Antibody Fv edits against an Activator of Hsp90 ATPase homolog 1-like protein

The target is an Activator of Hsp90 ATPase homolog 1-like protein from Bacteroidota.

Target sequence: MTKKNLSLSISVNASANEAIKKISQVSKWWAKKVKGKSVKLNDKFTVVFGETFVDFQITEFVPNKKVVWLVTDCNLHWINNKKEWNNTEVVFEISSVKGKTKIDFTHIGLTPAAECYEDCKIGWTEHITDSLVKFIEKGKGKPQ

Starting Fv, numbered sequentially along each chain: VH: EVQLVESGGGLVQPGGSLRLSCAASGYTFTTYSIHWVRQAPGKGLEWIGGILLLIESSIFSPKFKGRFTISADTSKNTAYLQMNSLRAEDTAVYYCARGKFNRAIDYWGQGTLVTVSS VL: DIQMTQSPSSLSASVGDRVTITCRASSSGVSDFLHWYQQKPGKAPKLLIYSVDELQSGVPSRFSGSRSGTDFTLTISSLQPEDFATYYCQQSFFRSTFGQGTKVEIK

A model of the two together, with the target as the first chain:
């Protein structure tokens, strides 16, 4: 099967340093309710949407270039496979292209075979391509 | 000014099919979602499904899965609801509506009546 | 799916009354994805409040929203003649559901 991990690419008018700092401010663009720290290597944080939670650990951090969030546990309350994100990875890769900053988002392990795929694709698309872009460029995101 | 105009409603026999259109204007079509909501006579609102136009990805109420599909032609700023295998209980006013980021519906069309009757 | 149970189904009130309408979610999974609509006869619904307590542009400040656990409340602080209508809540955690509606009638 040649199904690919969910990936999205955005371009922002901000420095790489500013972009990666804004990504780490998870409560400003993704989830209003965030527990723990999401800034540096080995930090652990939890995002909460009512009964849904996702626990993360930062397992890779390269200043101005890359951050990886490992999903260590979750409860995707609205689907049958509630632990579906366990051991998947959220990857942000930062690069410079033509005077702008490019952010490549990949959710490794989130493929069309996943039960949540259509829902999760919509959710990630909305938060990455709209909320995060607005937070980076305008200082005001749309966390849920 | 944001406008959503439904068309294509009418009388159809049970088992028949019908395609509704929703023409959007006054905003950048691809930066919002479009939702279809229906209301049977004297009844409440019922969400059918929605499409995120940026990626043309849709989700539906489980009740309508397999019978109804949502699509769009972004070159015409138009969304569609294809309804198949219609039943008397599908008789309702059908609204198209614009969804905000959180899928709250900030603009509604006027609705188009679909009547399913022999 | 998250069910929304609205109460009361109808109420009678006088101009100037404080009116409260409640929606109860079957699950806390609804989070802040809860919105309120007003609908007058023969008209499309109109958004009043989104994300629990955010007032939609152009909506009078007498409308407010709040939450306690899985109970969400729409409040009209002083009912006006134009507020006699049917009110719906909507949860929108991916697949939306509406409450069954609350009709507000003149006493």
């Amino acid at each position: 099967m040649t199904k690919k991990n969910l990936s999205l690419s955005i371009s922002v008018n901000a420095s790489a340093n500013e972009a990666i700092k804004k990504i780490s401010q998870v409560s400003k663009w993704w989830a209003k309710k965030v527990k723990g720290k999401s800034v540096k290597l080995n930090d652990k944080f939890t995002v909460v949407f009512g009964e849904t939670f996702v626990d993360f650990q930062i397992t890779e951090f390269v200043p101005n270039k890359k951050v990886v969030w490992l999903v260590t546990d979750c409860n995707l309350h609205w689907i049958n496979n509630k632990k579906e994100w366990n051991n998947t990875e959220v990857v942000f890769e930062i690069s410079s292209v033509k005077g702008k900053t490019k952010i490549d988002f990949t959710h490794i392990g989130l493929t069309p075979a996943a039960e949540c795929y259509e829902d999760c694709k919509i959710g990630w698309t909305e938060h990455i391509t709209d909320s995060l872009v607005k937070f980076i460029e305008k200082g005001k995101g749309k966390p849920q | 000014e944001v406008q959503l105009v439904e068309s294509g409603g009418g009388l159809v026999q049970p088992g028949g099919s019908l395609r509704l259109s929703c023409a959007a204007s006054g905003y950048t079509f691809t930066t919002y979602s479009i939702h279809w909501v229906r209301q049977a006579p004297g009844k409440g609102l019922e969400w059918i499904g929605g499409i995120l136009l940026l990626i043309e990805s849709s989700i539906f109420s489980p009740k309508f899965k397999g019978r109804f599909t949502i699509s769009a032609d972004t070159s015409k700023n138009t969304a569609y609801l294809q309804m198949n295998s219609l039943r008397a209980e599908d008789t309702a006013v059908y609204y198209c509506a614009r969804g905000k980021f959180n899928r709250a519906i900030d603009y509604w069309g006027q609705g188009t009546l679909v009547t399913v009757s022999s | 799916d998250i069910q929304m149970t609205q109460s009361p189904s109808s109420l009678s009130a006088s101009v100037g009354d404080r009116v409260t309408i409640t929606c109860r979610a079957s699950s806390s999974g609804v989070s802040d994805f809860l919105h309120w609509y007003q609908q007058k006869p023969g008209k499309a619904p109109k958004l009043l409040i989104y994300s629990v307590d955010e007032l939609q542009s152009g909506v009078p400040s007498r409308f407010s929203g709040s939450r306690s656990g899985t109970d969400f409340t729409l409040t009209i602080s002083s009912l006006q003649p134009e507020d006699f209508a049917t009110y719906y809540c909507q949860q929108s955690f991916f697949r939306s559901t509406f409450g069954q509606g609350t009709k507000v009638e003149i006493k």

All structures and binding effects described here are predicted by computation, and none is measured in the laboratory.

Mutant 1. VH I55V/VH S57N/VL R95H changes three contacts in the starting design, which is the current lead. In CDR-H2, VH Ile55 packs against target Lys121 and Thr125, and VH Ser57 hydrogen-bonds to target Glu118. In CDR-L3, VL Arg95 forms a salt bridge with target Asp119. The combination is predicted to be severely damaging, and no reliable complex emerges. Histidine is shorter than arginine and mostly uncharged, so it may lose the salt bridge, but any of the three edits could be responsible.

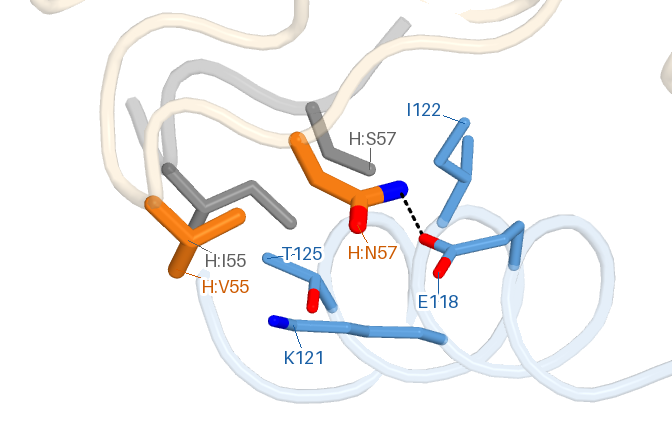
VH I55V/S57N near target Glu118, Lys121, Ile122 and Thr125, with old side chains in gray, new ones in orange and target residues in blue. Here and below, any dashes link polar atoms that lie close in one sampled model; the discussion ignores those that don't recur across predictions.

Mutant 2. VH S57K puts a long, positive side chain in place of the serine bonded to target Glu118. The predicted effect is strongly negative, with no dependable binding geometry. Lysine could in principle pair with the glutamate, but it may be too large for the site or be repelled by nearby target Lys121.

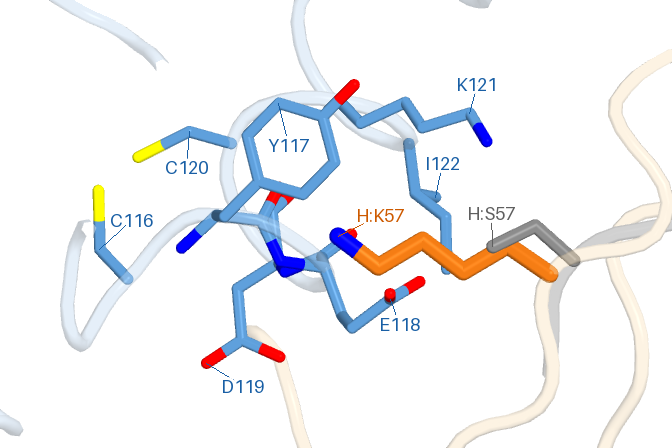
VH S57K, laid onto the earlier design's pose, near target Glu118, Asp119, Lys121 and Ile122.

Mutant 3. VH I55L swaps the isoleucine against target Lys121 and Thr125 for its isomer. This is expected to hurt badly, and the Fv's placement becomes uncertain. Leucine is similarly hydrophobic but branches farther from the backbone, which suggests that the exact shape of isoleucine matters.

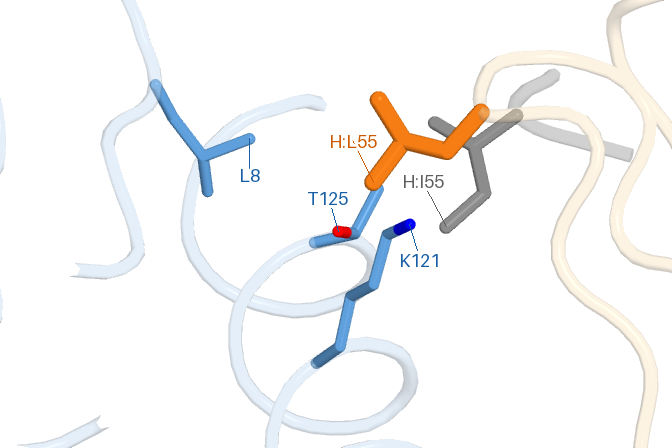
VH I55L beside target Leu8, Lys121 and Thr125.

Mutant 4. VH F101Q replaces a CDR-H3 ring that rests on target Lys142 and Gln144. The edit is predicted to be highly damaging and yields no convincing docked structure. A flexible, polar glutamine probably cannot supply the broad packing surface of an aromatic ring.

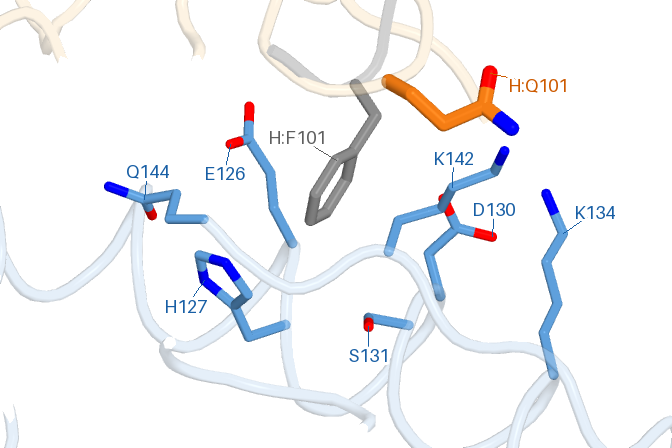
VH F101Q with target residues including Glu126, Asp130, Lys142 and Gln144.

Mutant 5. VL S28L/S31P/F94Y alters two light-chain loops. In CDR-L1, VL Ser28 grazes target Gly50 and Glu51, and VL Ser31 lies against target Phe49. In CDR-L3, VL Phe94 packs on target Trp78 and Asp119. The set is predicted to be tolerated, with no clear gain, and is not kept. VL Leu28 packs on target Glu51, VL Pro31 and Tyr94 retain their predecessors' partners, and VL Phe93 picks up target Phe49. Tyrosine preserves the ring, which may help explain why little changes.

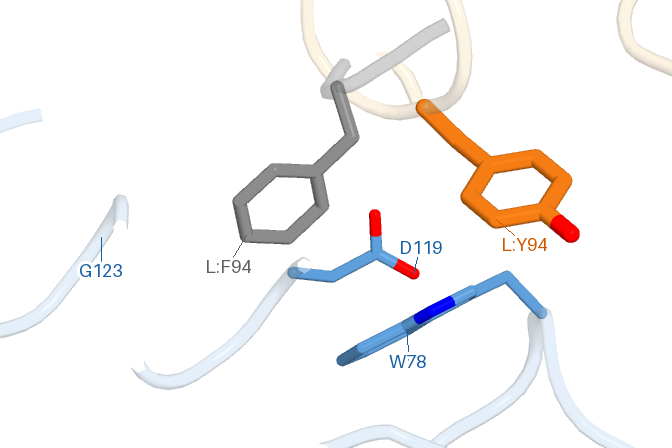
VL F94Y beside target Trp78, Asp119 and Gly123.

Mutant 6. VL S28G/F93L/F94I trims the lightly engaged VL Ser28 and makes two CDR-L3 rings aliphatic. VL Phe93 packs on target His77 and Trp78, and VL Phe94 on target Trp78 and Asp119. The predicted effect is sharply negative, leaving no trustworthy model of the complex. Loss of aromatic packing around the tryptophan is a plausible cause, although glycine could also loosen CDR-L1.

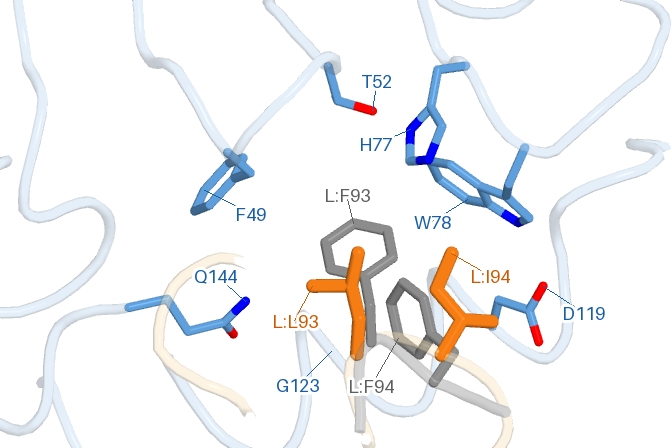
VL F93L/F94I with target residues including Phe49, His77, Trp78 and Asp119.

Mutant 7. VL G29D adds a carboxylate where the CDR-L1 glycine only brushes target Phe49, Glu51 and His77. It is predicted to be advantageous and becomes the current lead. VL Asp29 hydrogen-bonds to target His77 and packs against it, while VL Phe93 loses its contact with that histidine. The gain probably comes from placing a short hydrogen-bond acceptor within reach of a polar target loop.

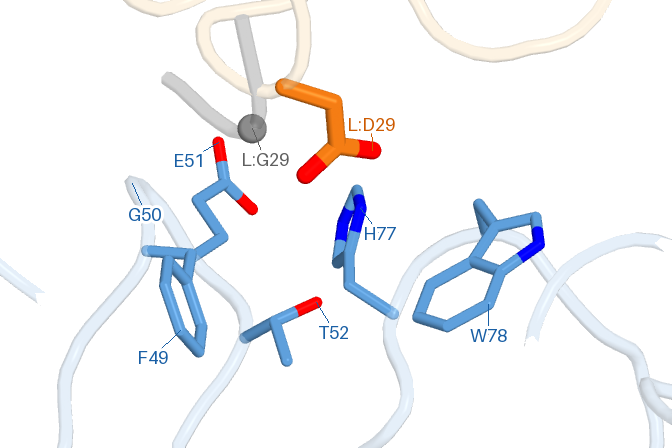
VL G29D near target Phe49, Glu51, Thr52, His77 and Trp78.

Mutant 8. VH L52S shrinks a CDR-H2 leucine that covers target Ile122 and Thr125. Predicted binding suffers greatly. VH Ser52 keeps only a faint contact with target Ile122. The light chain shifts too: VL Asp29 trades target His77 for the backbone of target Glu51, and VL Phe93 leaves target Trp78. The leucine's nonpolar bulk seems to help seat the whole Fv on this helical surface.

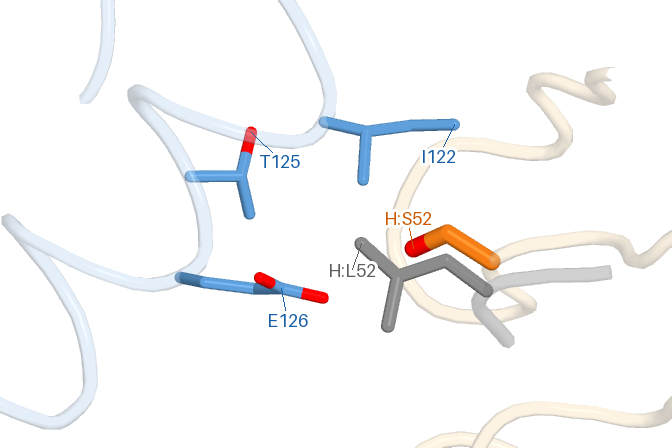
VH L52S facing target Ile122, Thr125 and Glu126.

Mutant 9. VH N102F introduces a ring at a CDR-H3 position with no lasting target contact. The edit is expected to help, and this mutant takes over as the current lead. VH Phe102 packs on target Ile122. Its neighbor VH Phe101 gains target Thr125 and gives up target Ser131 and Lys142, while VH Leu54 leaves target Thr129. Added hydrophobic packing probably outweighs these losses.

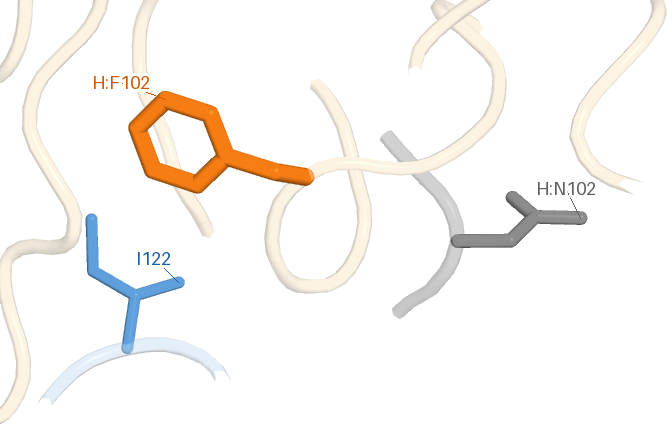
VH N102F beside target Ile122, with the old binder laid onto the new pose.

Mutant 10. VH F101W enlarges a ring that now lies on target Thr125, Glu126 and Asp130. Tryptophan is predicted to be tolerated without clear benefit, so phenylalanine stays. VH Trp101 packs on target Ile122 and Glu126, and its backbone hydrogen-bonds to the glutamate. Together with the glutamine result, this suggests that the position needs a large hydrophobic surface but accepts either ring.

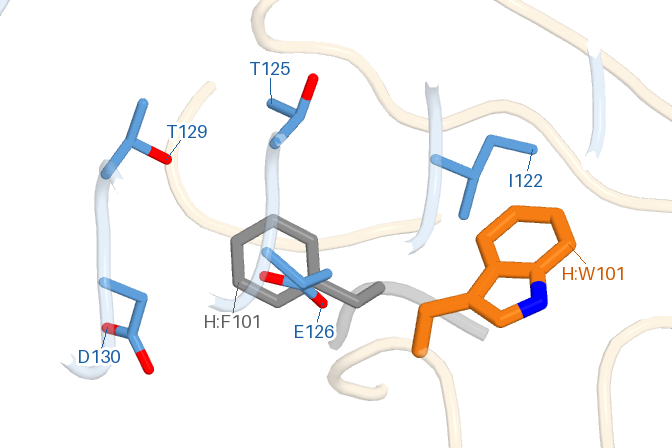
VH F101W among target Ile122, Thr125, Glu126, Thr129 and Asp130.

Mutant 11. VH S58R/VH F102E/VL D29P touches three loops. In CDR-H2, VH Ser58 just reaches target Glu118. VH Phe102 packs on target Ile122, and VL Asp29 hydrogen-bonds to target His77. The combination is expected to hurt severely, and no credible binding mode is found. Glutamate puts a charge at a hydrophobic contact, proline removes a hydrogen-bonding side chain, and arginine adds bulk, but their effects cannot be separated.

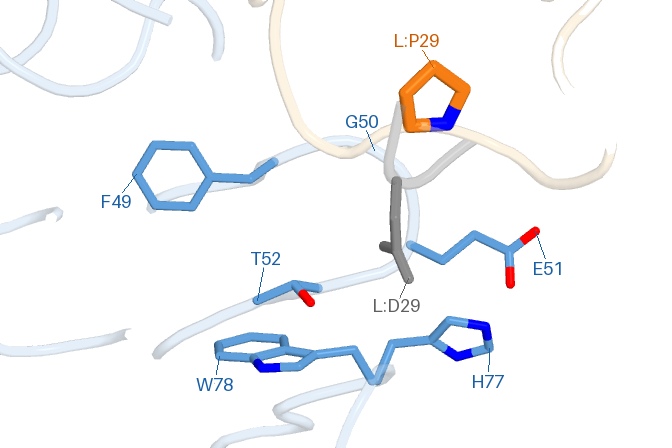
VL D29P near target Phe49, Glu51, Thr52, His77 and Trp78.

Mutant 12. VL S27R lengthens a CDR-L1 residue that is in marginal contact with target His77. The predicted effect is negative, and the edit is dropped. VL Arg27 only skims target His77 and Trp78. Meanwhile, VH Phe102 leaves target Ile122, VH Phe101 exchanges target Thr125 and Asp130 for that isoleucine, and VH Leu52 and Leu54 gain contacts. The arginine finds no charged partner, but these contacts offer no clear explanation for the loss.

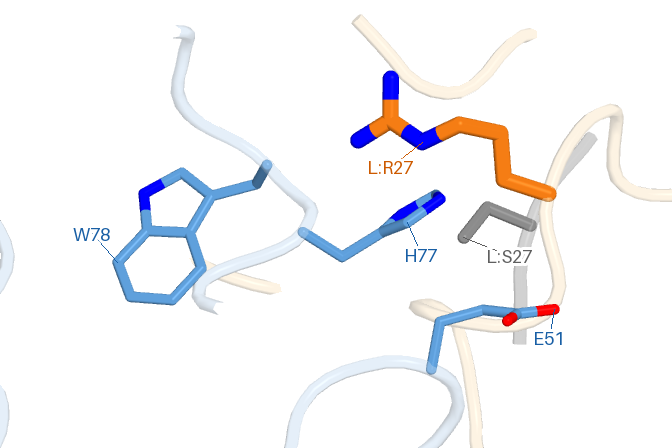
VL S27R near target Glu51, His77 and Trp78.

Mutant 13. VH R103E reverses the charge of a CDR-H3 residue that forms a salt bridge with target Glu126. The reversal is predicted to be advantageous and is carried forward in the current lead. VH Glu103 forms a salt bridge with target Lys142 instead, despite sitting close to negatively charged target Asp130. VH Leu52 gains target Glu126 and VH Leu54 regains target Thr129, while VH Phe101 and Phe102 lose some packing and VH Lys100 approaches the like-charged target Lys142. This surface offers both charges, and the new pairing may allow a better overall fit.

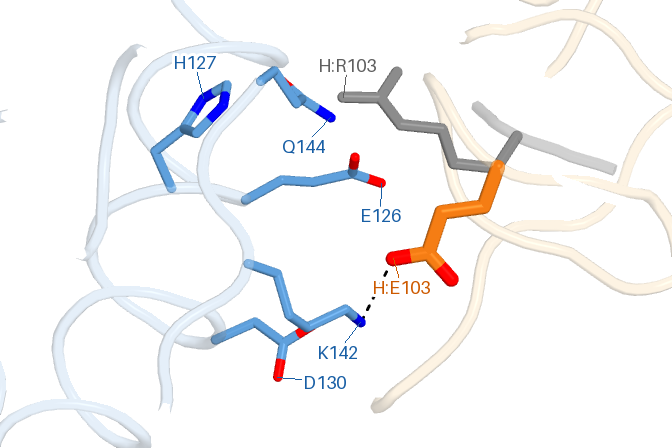
VH R103E among target Glu126, His127, Asp130, Lys142 and Gln144.

Mutant 14. VH L53P/VL S31G/VL F33N edits CDR-H2 and CDR-L1. VH Leu53 has no persistent target contact, VL Ser31 now grazes target Gln144, and VL Phe33 packs against the same glutamine. The predicted effect is positive, and all three edits enter the current lead. VH Pro53 and VL Gly31 make no stable contact, and VL Asn33 only brushes target Gln144. Elsewhere, VH Ser57 gains target Ile122, VH Lys100 packs on target Glu126, and the VH Phe102 backbone hydrogen-bonds to that glutamate. VH Leu52 and Leu54 lose some packing. The benefit looks indirect, perhaps from altered loop shapes or room freed near target Gln144, and no single edit can be credited.

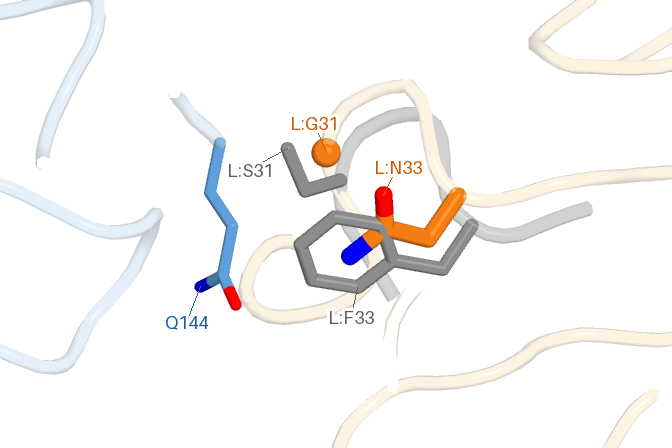
VL S31G/F33N near target Gln144.

Mutant 15. VH F102N restores the original asparagine. The phenylalanine now packs against target Gly123, Glu126, His127 and Gln144, in addition to its backbone bond to the glutamate. The reversion is predicted to be damaging and is not kept. VH Asn102 retains only target Gln144. VH Lys100 leaves target Glu126 and VH Ile59 leaves target Glu118, although VH Phe101 and VL Asp29 each gain a contact. Phenylalanine is favored over asparagine in both backgrounds despite having different partners, probably because the ring fills space along the helix.

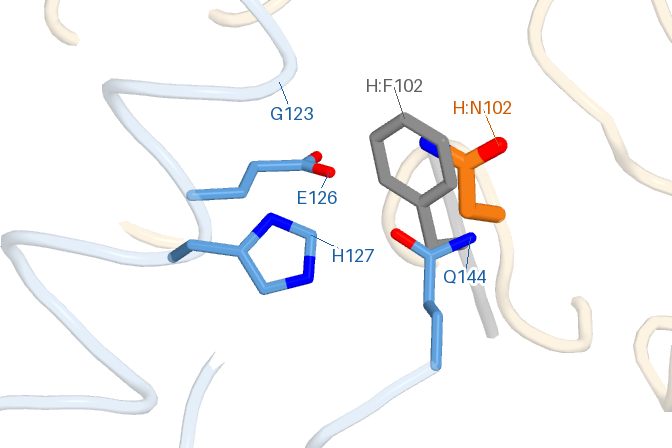
VH F102N among target Gly123, Glu126, His127 and Gln144.

The best design is mutant 14, which carries VH L53P/N102F/R103E and VL G29D/S31G/F33N. It is predicted to bind far better than the starting design, with a confidently modelled interface.

Final sequence: VH: EVQLVESGGGLVQPGGSLRLSCAASGYTFTTYSIHWVRQAPGKGLEWIGGILPLIESSIFSPKFKGRFTISADTSKNTAYLQMNSLRAEDTAVYYCARGKFFEAIDYWGQGTLVTVSS VL: DIQMTQSPSSLSASVGDRVTITCRASSSDVGDNLHWYQQKPGKAPKLLIYSVDELQSGVPSRFSGSRSGTDFTLTISSLQPEDFATYYCQQSFFRSTFGQGTKVEIK

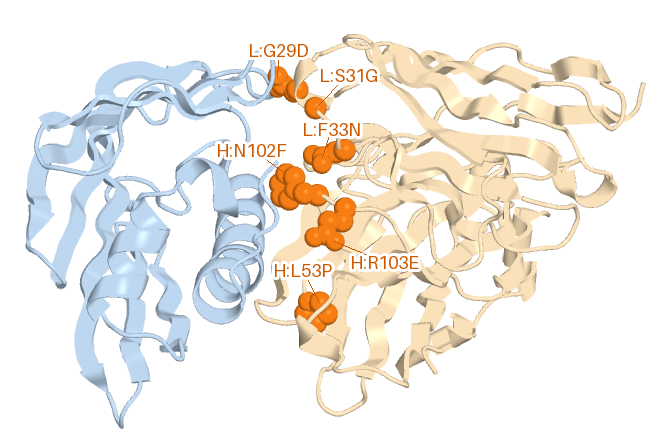
The whole final complex, with the target in pale blue, the binder in pale orange and side chains that differ from the start as orange spheres.

Against this target, the predictions favor hydrophobic cover along the helical surface from target Lys121 to His127. VH Leu52 and Ile55 supply it from CDR-H2, alongside VH Ile59 and a small, hydrogen-bonding VH Ser57. CDR-H3 does best with aromatic side chains: phenylalanine or tryptophan at VH 101 and phenylalanine at VH 102. In the final model, both backbones hydrogen-bond to target Glu126. VL Phe93 and Phe94 cover a second patch around target Phe49 and Trp78, where retaining the rings appears safest, although they are only edited in combination.

Around this packing, the predictions favor aspartate at VL 29, which ends up hydrogen-bonded to target Thr52 and the backbone of target Glu51, and glutamate at VH 103, paired with target Lys142. The final model also has salt bridges from VH Lys100 to target Asp130, VL Asp32 to target Lys32, and VL Arg95 to target Asp119, none tested in isolation. The predictions disfavor polar replacements at VH 52, 101 and 102, even the conservative change to leucine at VH 55, and long, positive side chains at VH 57 and VL 27.